# Editing a minibinder against a thioesterase domain-containing protein

The target is a thioesterase domain-containing protein.

Target sequence: MSSPKFSQAAEQLMQLRGLGPLAEKMGIQILELSAERAVATMPVEGNTQPLGVLHGGAHVVLGESLGSFAANVWAHPDKFAVGIEVNASHSKSVTSGTVTAVCTALNLGKTLATHEIVISDESGRRLSTVRITNFLKEKKS

Starting binder: SAEERNEMMIAMLKKLIELVEDEDSPKRLFDDKEEFKRDMKAALAEKKEDEGEMGEEGRELLDEFEEKLREYIREN

Predicted complex (target, then binder):
Amino acid sequence: MSSPKFSQAAEQLMQLRGLGPLAEKMGIQILELSAERAVATMPVEGNTQPLGVLHGGAHVVLGESLGSFAANVWAHPDKFAVGIEVNASHSKSVTSGTVTAVCTALNLGKTLATHEIVISDESGRRLSTVRITNFLKEKKS
Amino acid sequence: SAEERNEMMIAMLKKLIELVEDEDSPKRLFDDKEEFKRDMKAALAEKKEDEGEMGEEGRELLDEFEEKLREYIREN
């Protein structure tokens, strides 16, 4: 049985929250979302630093956004995720086109979730690796 | 891999210790001290369930996390 691109919890969360204004401003589109795996795209245009390459900070926003959505899918419905640490290693640059972020879970626990996001260009070259740790908090009744 | 799982456990424990030790930044993500204490106790309990899968560094960090959390609870 194949897995849907969006898990049931992911569909519920996207209906409740959407992407948020920063991700929307940056042109981020989520293509797949589950607790263990997520995929998103982001255009280079509009997200460049002054010399015309994709901003290193844009990689971080993309990775943190995608990882936070995946962690919230894991936590739903009883908990929600708060980011407590994000880091990135930028290895290559890109000046045009669309980048693709692939998020995979490194750990899905009761209190902590850790995801890794690999961001690649259209040729499949790895541009950046982002890791995010979320603490999973109980929702207040 | 076992090595990757061990490195991840070490990183998580170090972050938990930082949350307890840092007076300002990480705790602003929690509504109040009672919620923070509850959540850190839950994290400690979960990591204790994983203790058998830890190497020596991980177990030392787990002991440190427990000690720091006890101190925080005593003072707050």

All structures here are computed, and each change in binding is a model's prediction for that variant's interface, not a measurement.

Round 1. There is reason to expect that Glu7Ala makes binding neither stronger nor weaker. Position 7, in the binder's first helix, has no lasting target contact with either side chain. Binder Glu35 gains a salt bridge to target Lys140, to no evident benefit. The starting design remains the template.

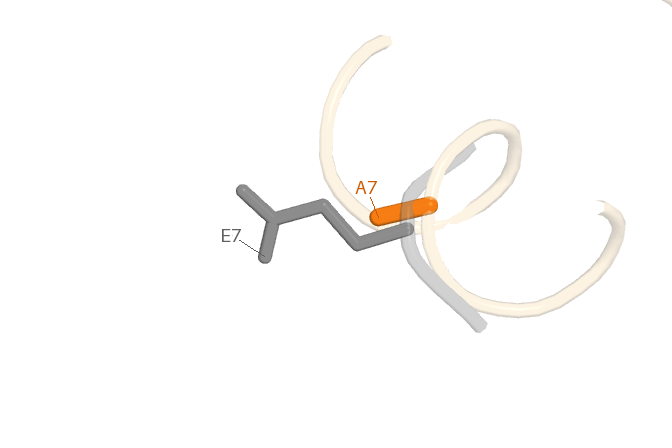
Glu7Ala, with no target residue near enough to draw; in all close-ups the old side chain is gray, the new one orange and target residues blue. Each close-up shows one of several predicted models, with close polar atoms joined by dashes; the text follows the consensus of the predictions, so the two can differ.

Round 2. Leu16Arg with Glu35Met is worth a look, because the pair is predicted to impair binding severely. In the template, first-helix Leu16 rests against target Leu112 and Phe135, and second-helix Glu35 forms a salt bridge with target Lys137. The variant has no reliable docked position. A charge on a hydrophobic patch or the missing ion pair could each be responsible. Both edits are dropped.

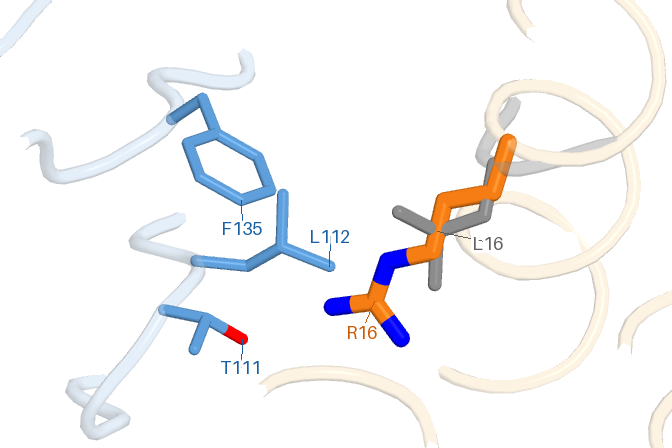
Leu16Arg, overlaid on the earlier design's pose, with target Thr111, Leu112 and Phe135.

Round 3. Once Asp39Gln and Ala43Leu are in the sequence, predicted affinity is much lower. Both original residues lie in the second helix against target Phe135, with Ala43 also meeting Thr111. The model cannot place the variant with confidence. Leucine may overfill the space that alanine occupies, though the glutamine could also contribute. The template stands.

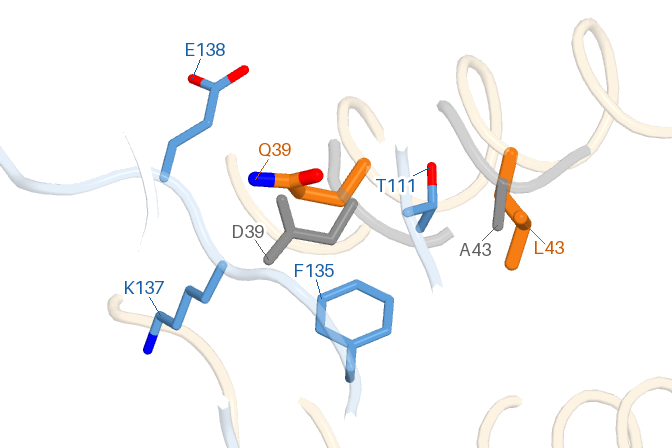
Asp39Gln and Ala43Leu with target Thr111, Phe135, Lys137 and Glu138.

Round 4. Note on Met9Leu: predicted binding goes up. Neither residue at this first-helix position keeps contact with the target, but binder Arg5 gains a hydrogen bond to target Asn107. The effect is probably indirect, perhaps a change in how the helix settles. This variant becomes the template.

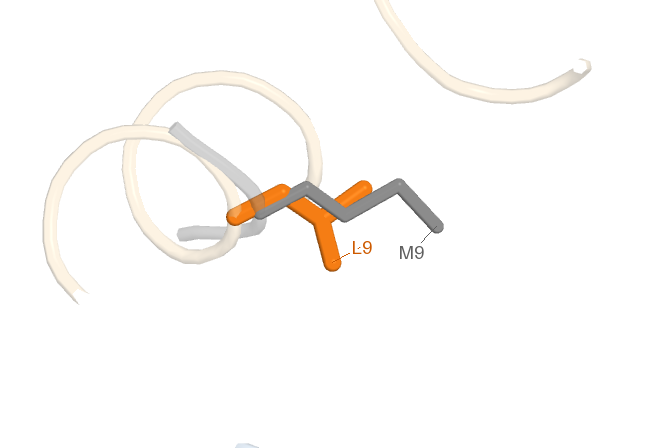
Met9Leu, with no target residue near enough to draw.

Round 5. Leu16Glu and Glu46Lys are evaluated together, and the result is a far looser predicted binder than the template. Second-helix Glu46 lies along the target's Gly109–Thr111 loop, hydrogen bonding to the backbone of Lys110 and Thr111 and to the Thr111 side chain. No convincing complex emerges for the variant. Lysine cannot accept hydrogen bonds and would face target Lys110, while Glu16 again brings charge to the hydrophobic patch. Neither is kept.

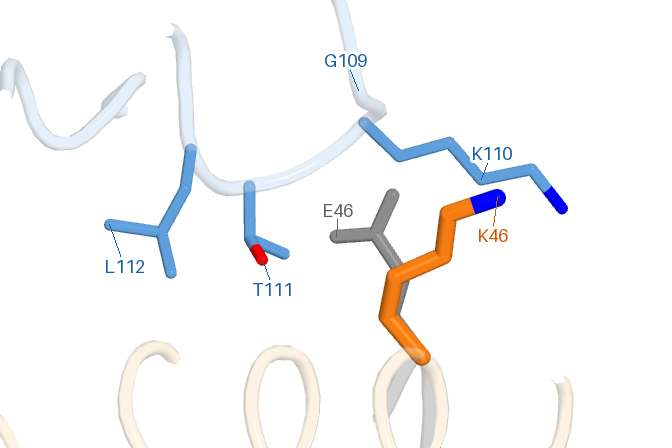
Glu46Lys, overlaid on the earlier design's pose, with target Gly109, Lys110, Thr111 and Leu112.

Round 6. For Leu19Phe, computed binding is much lower. Leu19, in the first helix, only grazes target Ile84, yet this single edit leaves the docking uncertain. So light a contact does not explain the loss; the ring may crowd the interface or the binder's own core. Leucine stays.

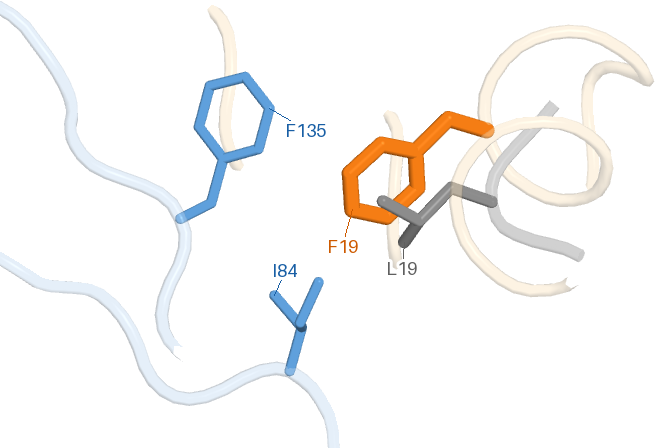
Leu19Phe with target Ile84 and Phe135.

Round 7. There is reason to expect that Phe30Val with Glu46Asn makes binding far weaker. Phe30, in the loop between the binder's first two helices, leans on target Phe135 and Lys137. The variant finds no dependable fit. Valine offers much less surface than the ring, and asparagine removes the negative charge beside target Lys110; either might matter. The template is unchanged.

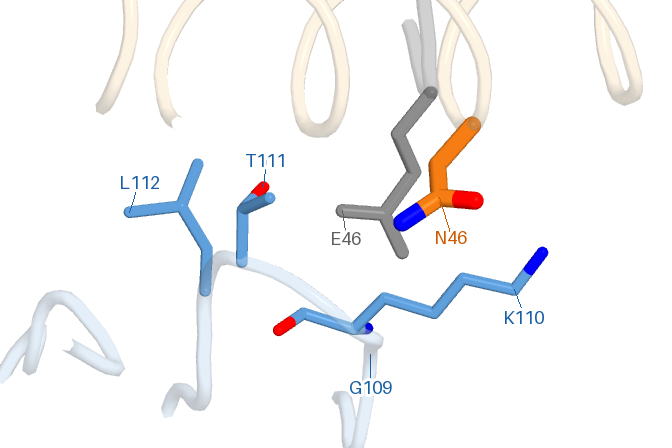
Glu46Asn, overlaid on the earlier design's pose, with target Gly109, Lys110, Thr111 and Leu112.

Round 8. Phe30Trp with Glu46Asp merits a look, because it improves modelled binding. Trp30 keeps the contacts with target Phe135 and Lys137. The shorter Asp46 gives up target Gly109 and the bond to the Lys110 backbone, but still hydrogen bonds to both backbone and side chain of Thr111. Binder Met8 loses touch with target Asn107. Preserving an aromatic ring and a carboxylate plausibly suits these sites, though the gain cannot be assigned to either edit. Both enter the template.

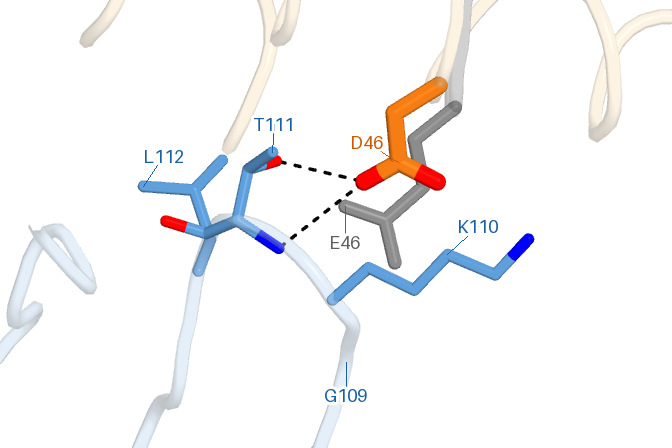
Glu46Asp with target Gly109, Lys110, Thr111 and Leu112.

Round 9. With Leu16Met and Met40Tyr in the sequence, expected affinity is sharply lower. Leu16 and second-helix Met40 both meet target Phe135 in the template, and the variant cannot be docked reliably. Neither edit adds charge, so shape may be the problem: tyrosine is bulkier, and methionine lacks leucine's branch. Both are discarded.

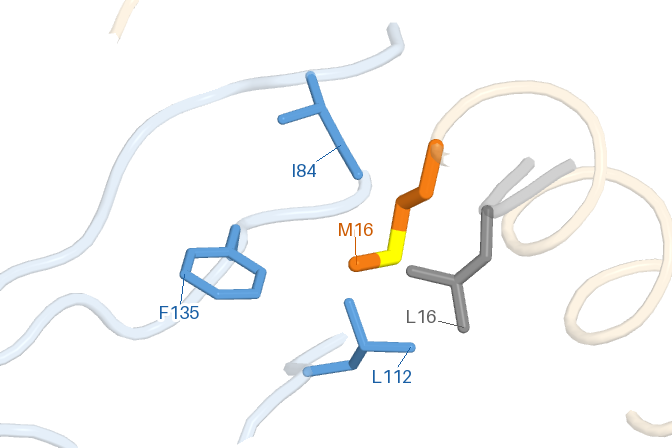
Leu16Met with target Ile84, Leu112 and Phe135.

Round 10. Note on Glu35Asp with Asp46Phe: predicted binding goes down steeply. The template's Glu35 pairs with target Lys137 and its Asp46 bonds to target Thr111, whereas the variant's placement is unresolved. Asp35 retains the charge with less reach, but a phenylalanine side chain can make none of those hydrogen bonds, which makes it the likelier cause. The template holds.

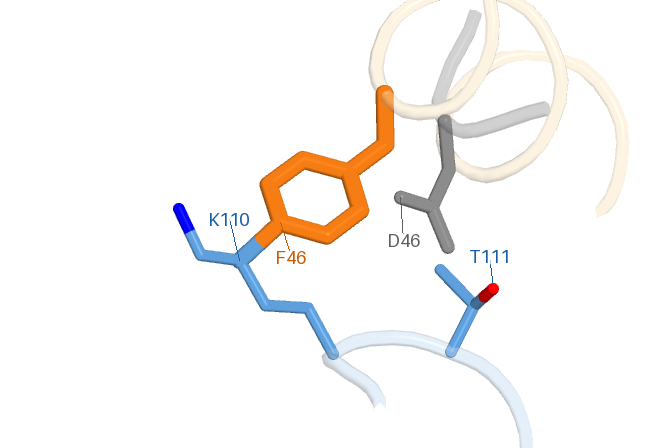
Asp46Phe with target Lys110 and Thr111.

Round 11. Leu19Tyr and Glu49Gln are evaluated together, giving a much looser predicted binder than the template. Tyr19 contacts target Ile84, as Leu19 does in this template. In the second helix, Glu49's salt bridge to target Lys110 dwindles to a glancing touch with neutral glutamine. The binder also loses Arg5's bond to target Asn107 and Leu16's contact with target Leu112. The missing charge may hurt, and round 6 also casts suspicion on a ring at 19. Neither edit is retained.

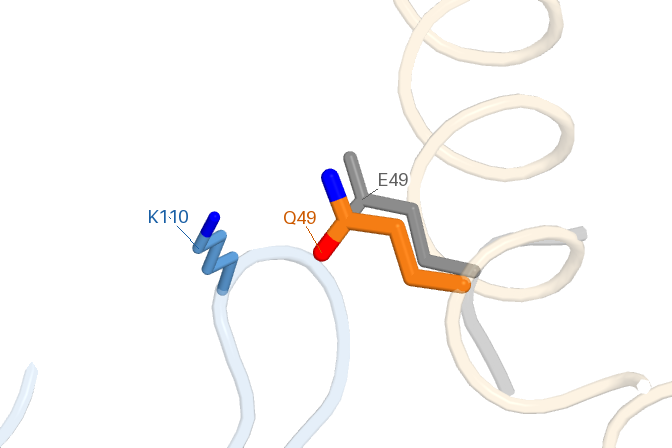
Glu49Gln with target Lys110.

Round 12. For Pro26Met with Glu35Tyr, modelled binding is far lower. Pro26, in the binder's loop, sits against target Ile84, and Glu35 supplies the ion pair with target Lys137. The variant has no trustworthy binding position. Removing proline may loosen the loop, and tyrosine cannot replace the salt bridge. The template stays.

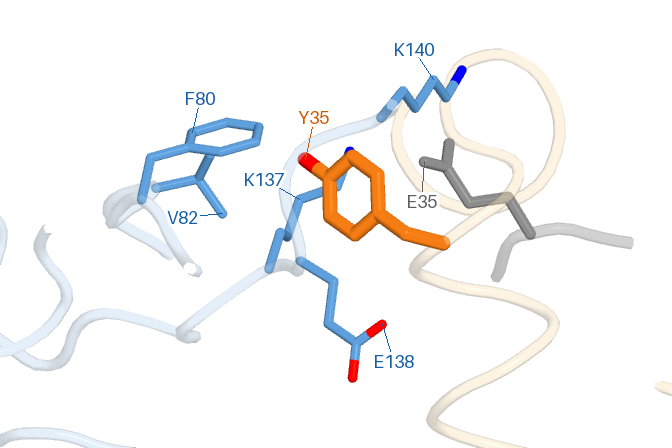
Glu35Tyr, overlaid on the earlier design's pose, with target Phe80, Val82, Lys137, Glu138 and Lys140.

Round 13. There is reason to expect that Asp46Ile with Glu49Gln weakens binding greatly. The pair removes both carboxylates that hold the target's Lys110–Thr111 loop, one through hydrogen bonds and one through a salt bridge. The model settles on no clear complex, consistent with this loop needing acidic partners. Both edits are set aside.

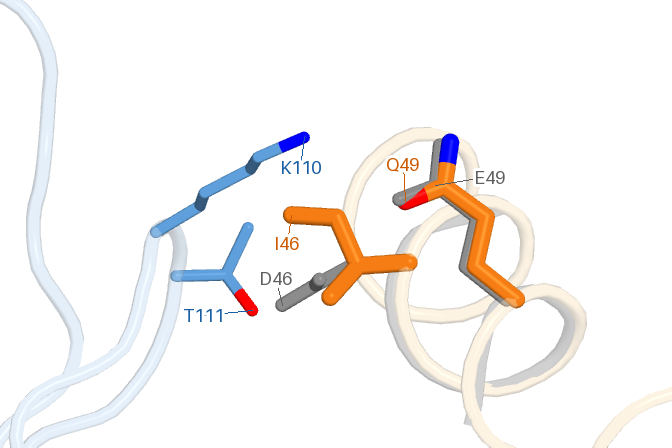
Asp46Ile and Glu49Gln, overlaid on the earlier design's pose, with target Lys110 and Thr111.

Round 14. Met12Gln with Leu29Phe deserves a look, because it is predicted to strengthen binding. First-helix Met12 rests on target Asn107 and Leu112; Gln12 keeps the Leu112 contact and hydrogen bonds to Asn107 and Thr114. In the binder's loop, Phe29 extends leucine's coverage of target Val82 and Ile84 to Gly83, retaining a backbone hydrogen bond to Lys137. Binder Lys15 trades its salt bridge with target Glu85 for contact with Ile84 and a bond to its backbone. Binder Met8 regains target Asn107, while Arg5 loses it and Leu16 leaves target Phe135. An amide among polar neighbours and a ring over exposed glycine could both help. The pair joins the template.

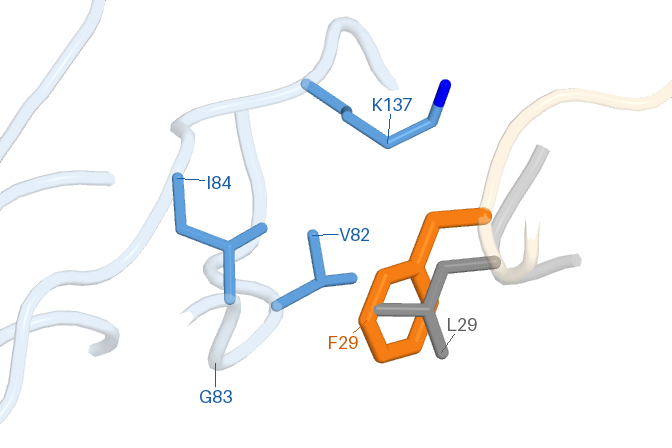
Leu29Phe with target Val82, Gly83, Ile84 and Lys137.

Round 15. Once Met8Val and Glu35Asp are in place, predicted affinity is higher. First-helix Val8 keeps methionine's contacts with target Leu106 and Thr114 but not Asn107, and Asp35 preserves the salt bridge to target Lys137. The binder also loses Lys47's contact with target Leu112 and a bond from Asp46 to the Lys110 backbone, which had reappeared. These contacts do not explain the gain. Asp35 is tolerated here, further implicating Phe46 in round 10, although the template differs. Both edits are carried forward.

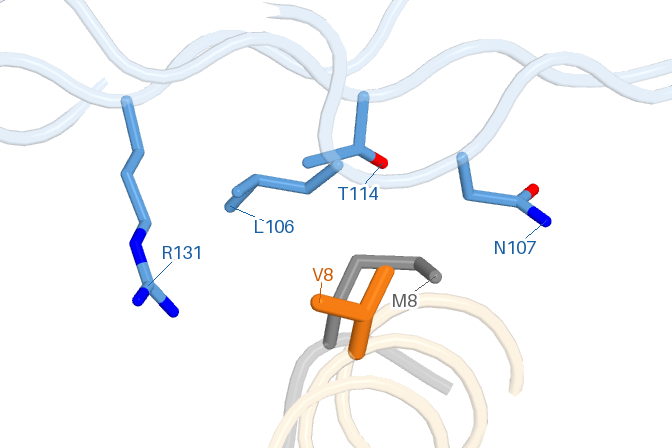
Met8Val with target Leu106, Asn107, Thr114 and Arg131.

Round 16. Note on Gln12Leu with Ala43Ser: computed binding goes down. Leu12 still meets target Leu112 but forfeits the hydrogen bonds to Asn107 and Thr114, and binder Val8 also slips off Thr114. Ser43 keeps alanine's contact with target Phe135 and adds a hydrogen bond to Thr111. Losing the glutamine's bonds is a plausible cause, though serine may contribute. Neither is kept.

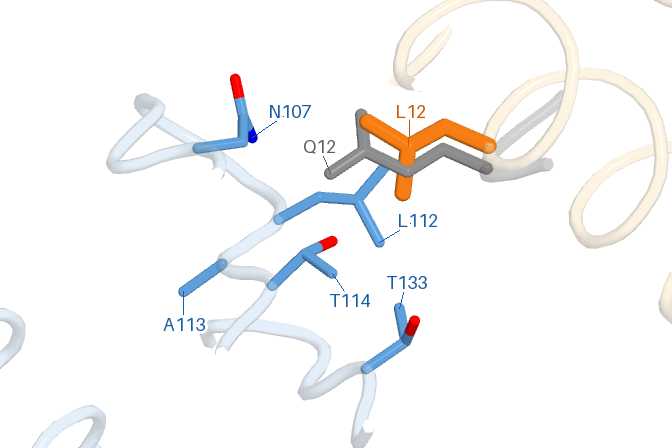
Gln12Leu with target Asn107, Leu112, Ala113, Thr114 and Thr133.

The best design is the round 15 template, carrying Met8Val, Met9Leu, Met12Gln, Leu29Phe, Phe30Trp, Glu35Asp and Glu46Asp. Its interface is modelled with confidence, and its predicted binding is far stronger than the starting design's.

Final binder: SAEERNEVLIAQLKKLIELVEDEDSPKRFWDDKEDFKRDMKAALADKKEDEGEMGEEGRELLDEFEEKLREYIREN

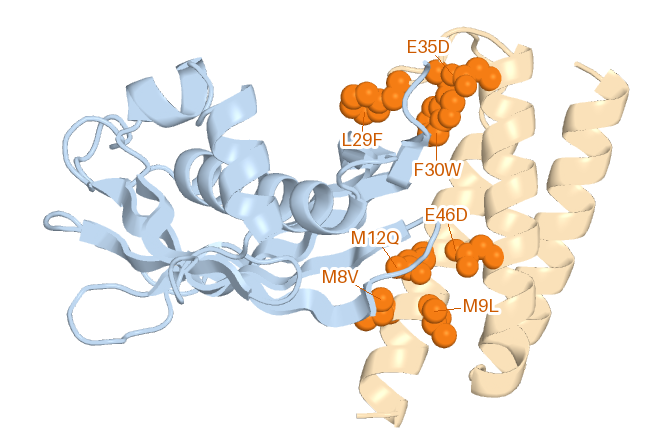
The final complex, with the target pale blue, the binder pale orange and side chains that differ from the start as orange spheres.

The predictions favor hydrophobic cover for the target's exposed strands. Binder Val8 meets target Leu106, Leu16 meets Leu112, and aromatic Phe29 and Trp30 span target Val82, Gly83, Ile84 and Phe135. Binder Met40 and a small Ala43 also adjoin Phe135, and leucine is preferred at binder position 9, away from the interface. Around this patch, they favor polar partners: Gln12 for target Asn107 and Thr114, Lys15 for the Ile84 backbone, and carboxylates at 35, 46 and 49 for target Lys137, Thr111 and Lys110, with Asp39 also pairing with Lys137.

They disfavor an aromatic ring at binder position 19 and, on evidence from paired edits only, replacing Leu16 or Pro26, shrinking 30, enlarging 40 or 43, or removing the acid at 35, 46 or 49. Two like-charge pairings remain untested as possible liabilities: binder Glu4 near target Glu116, and binder Arg38 near target Lys140.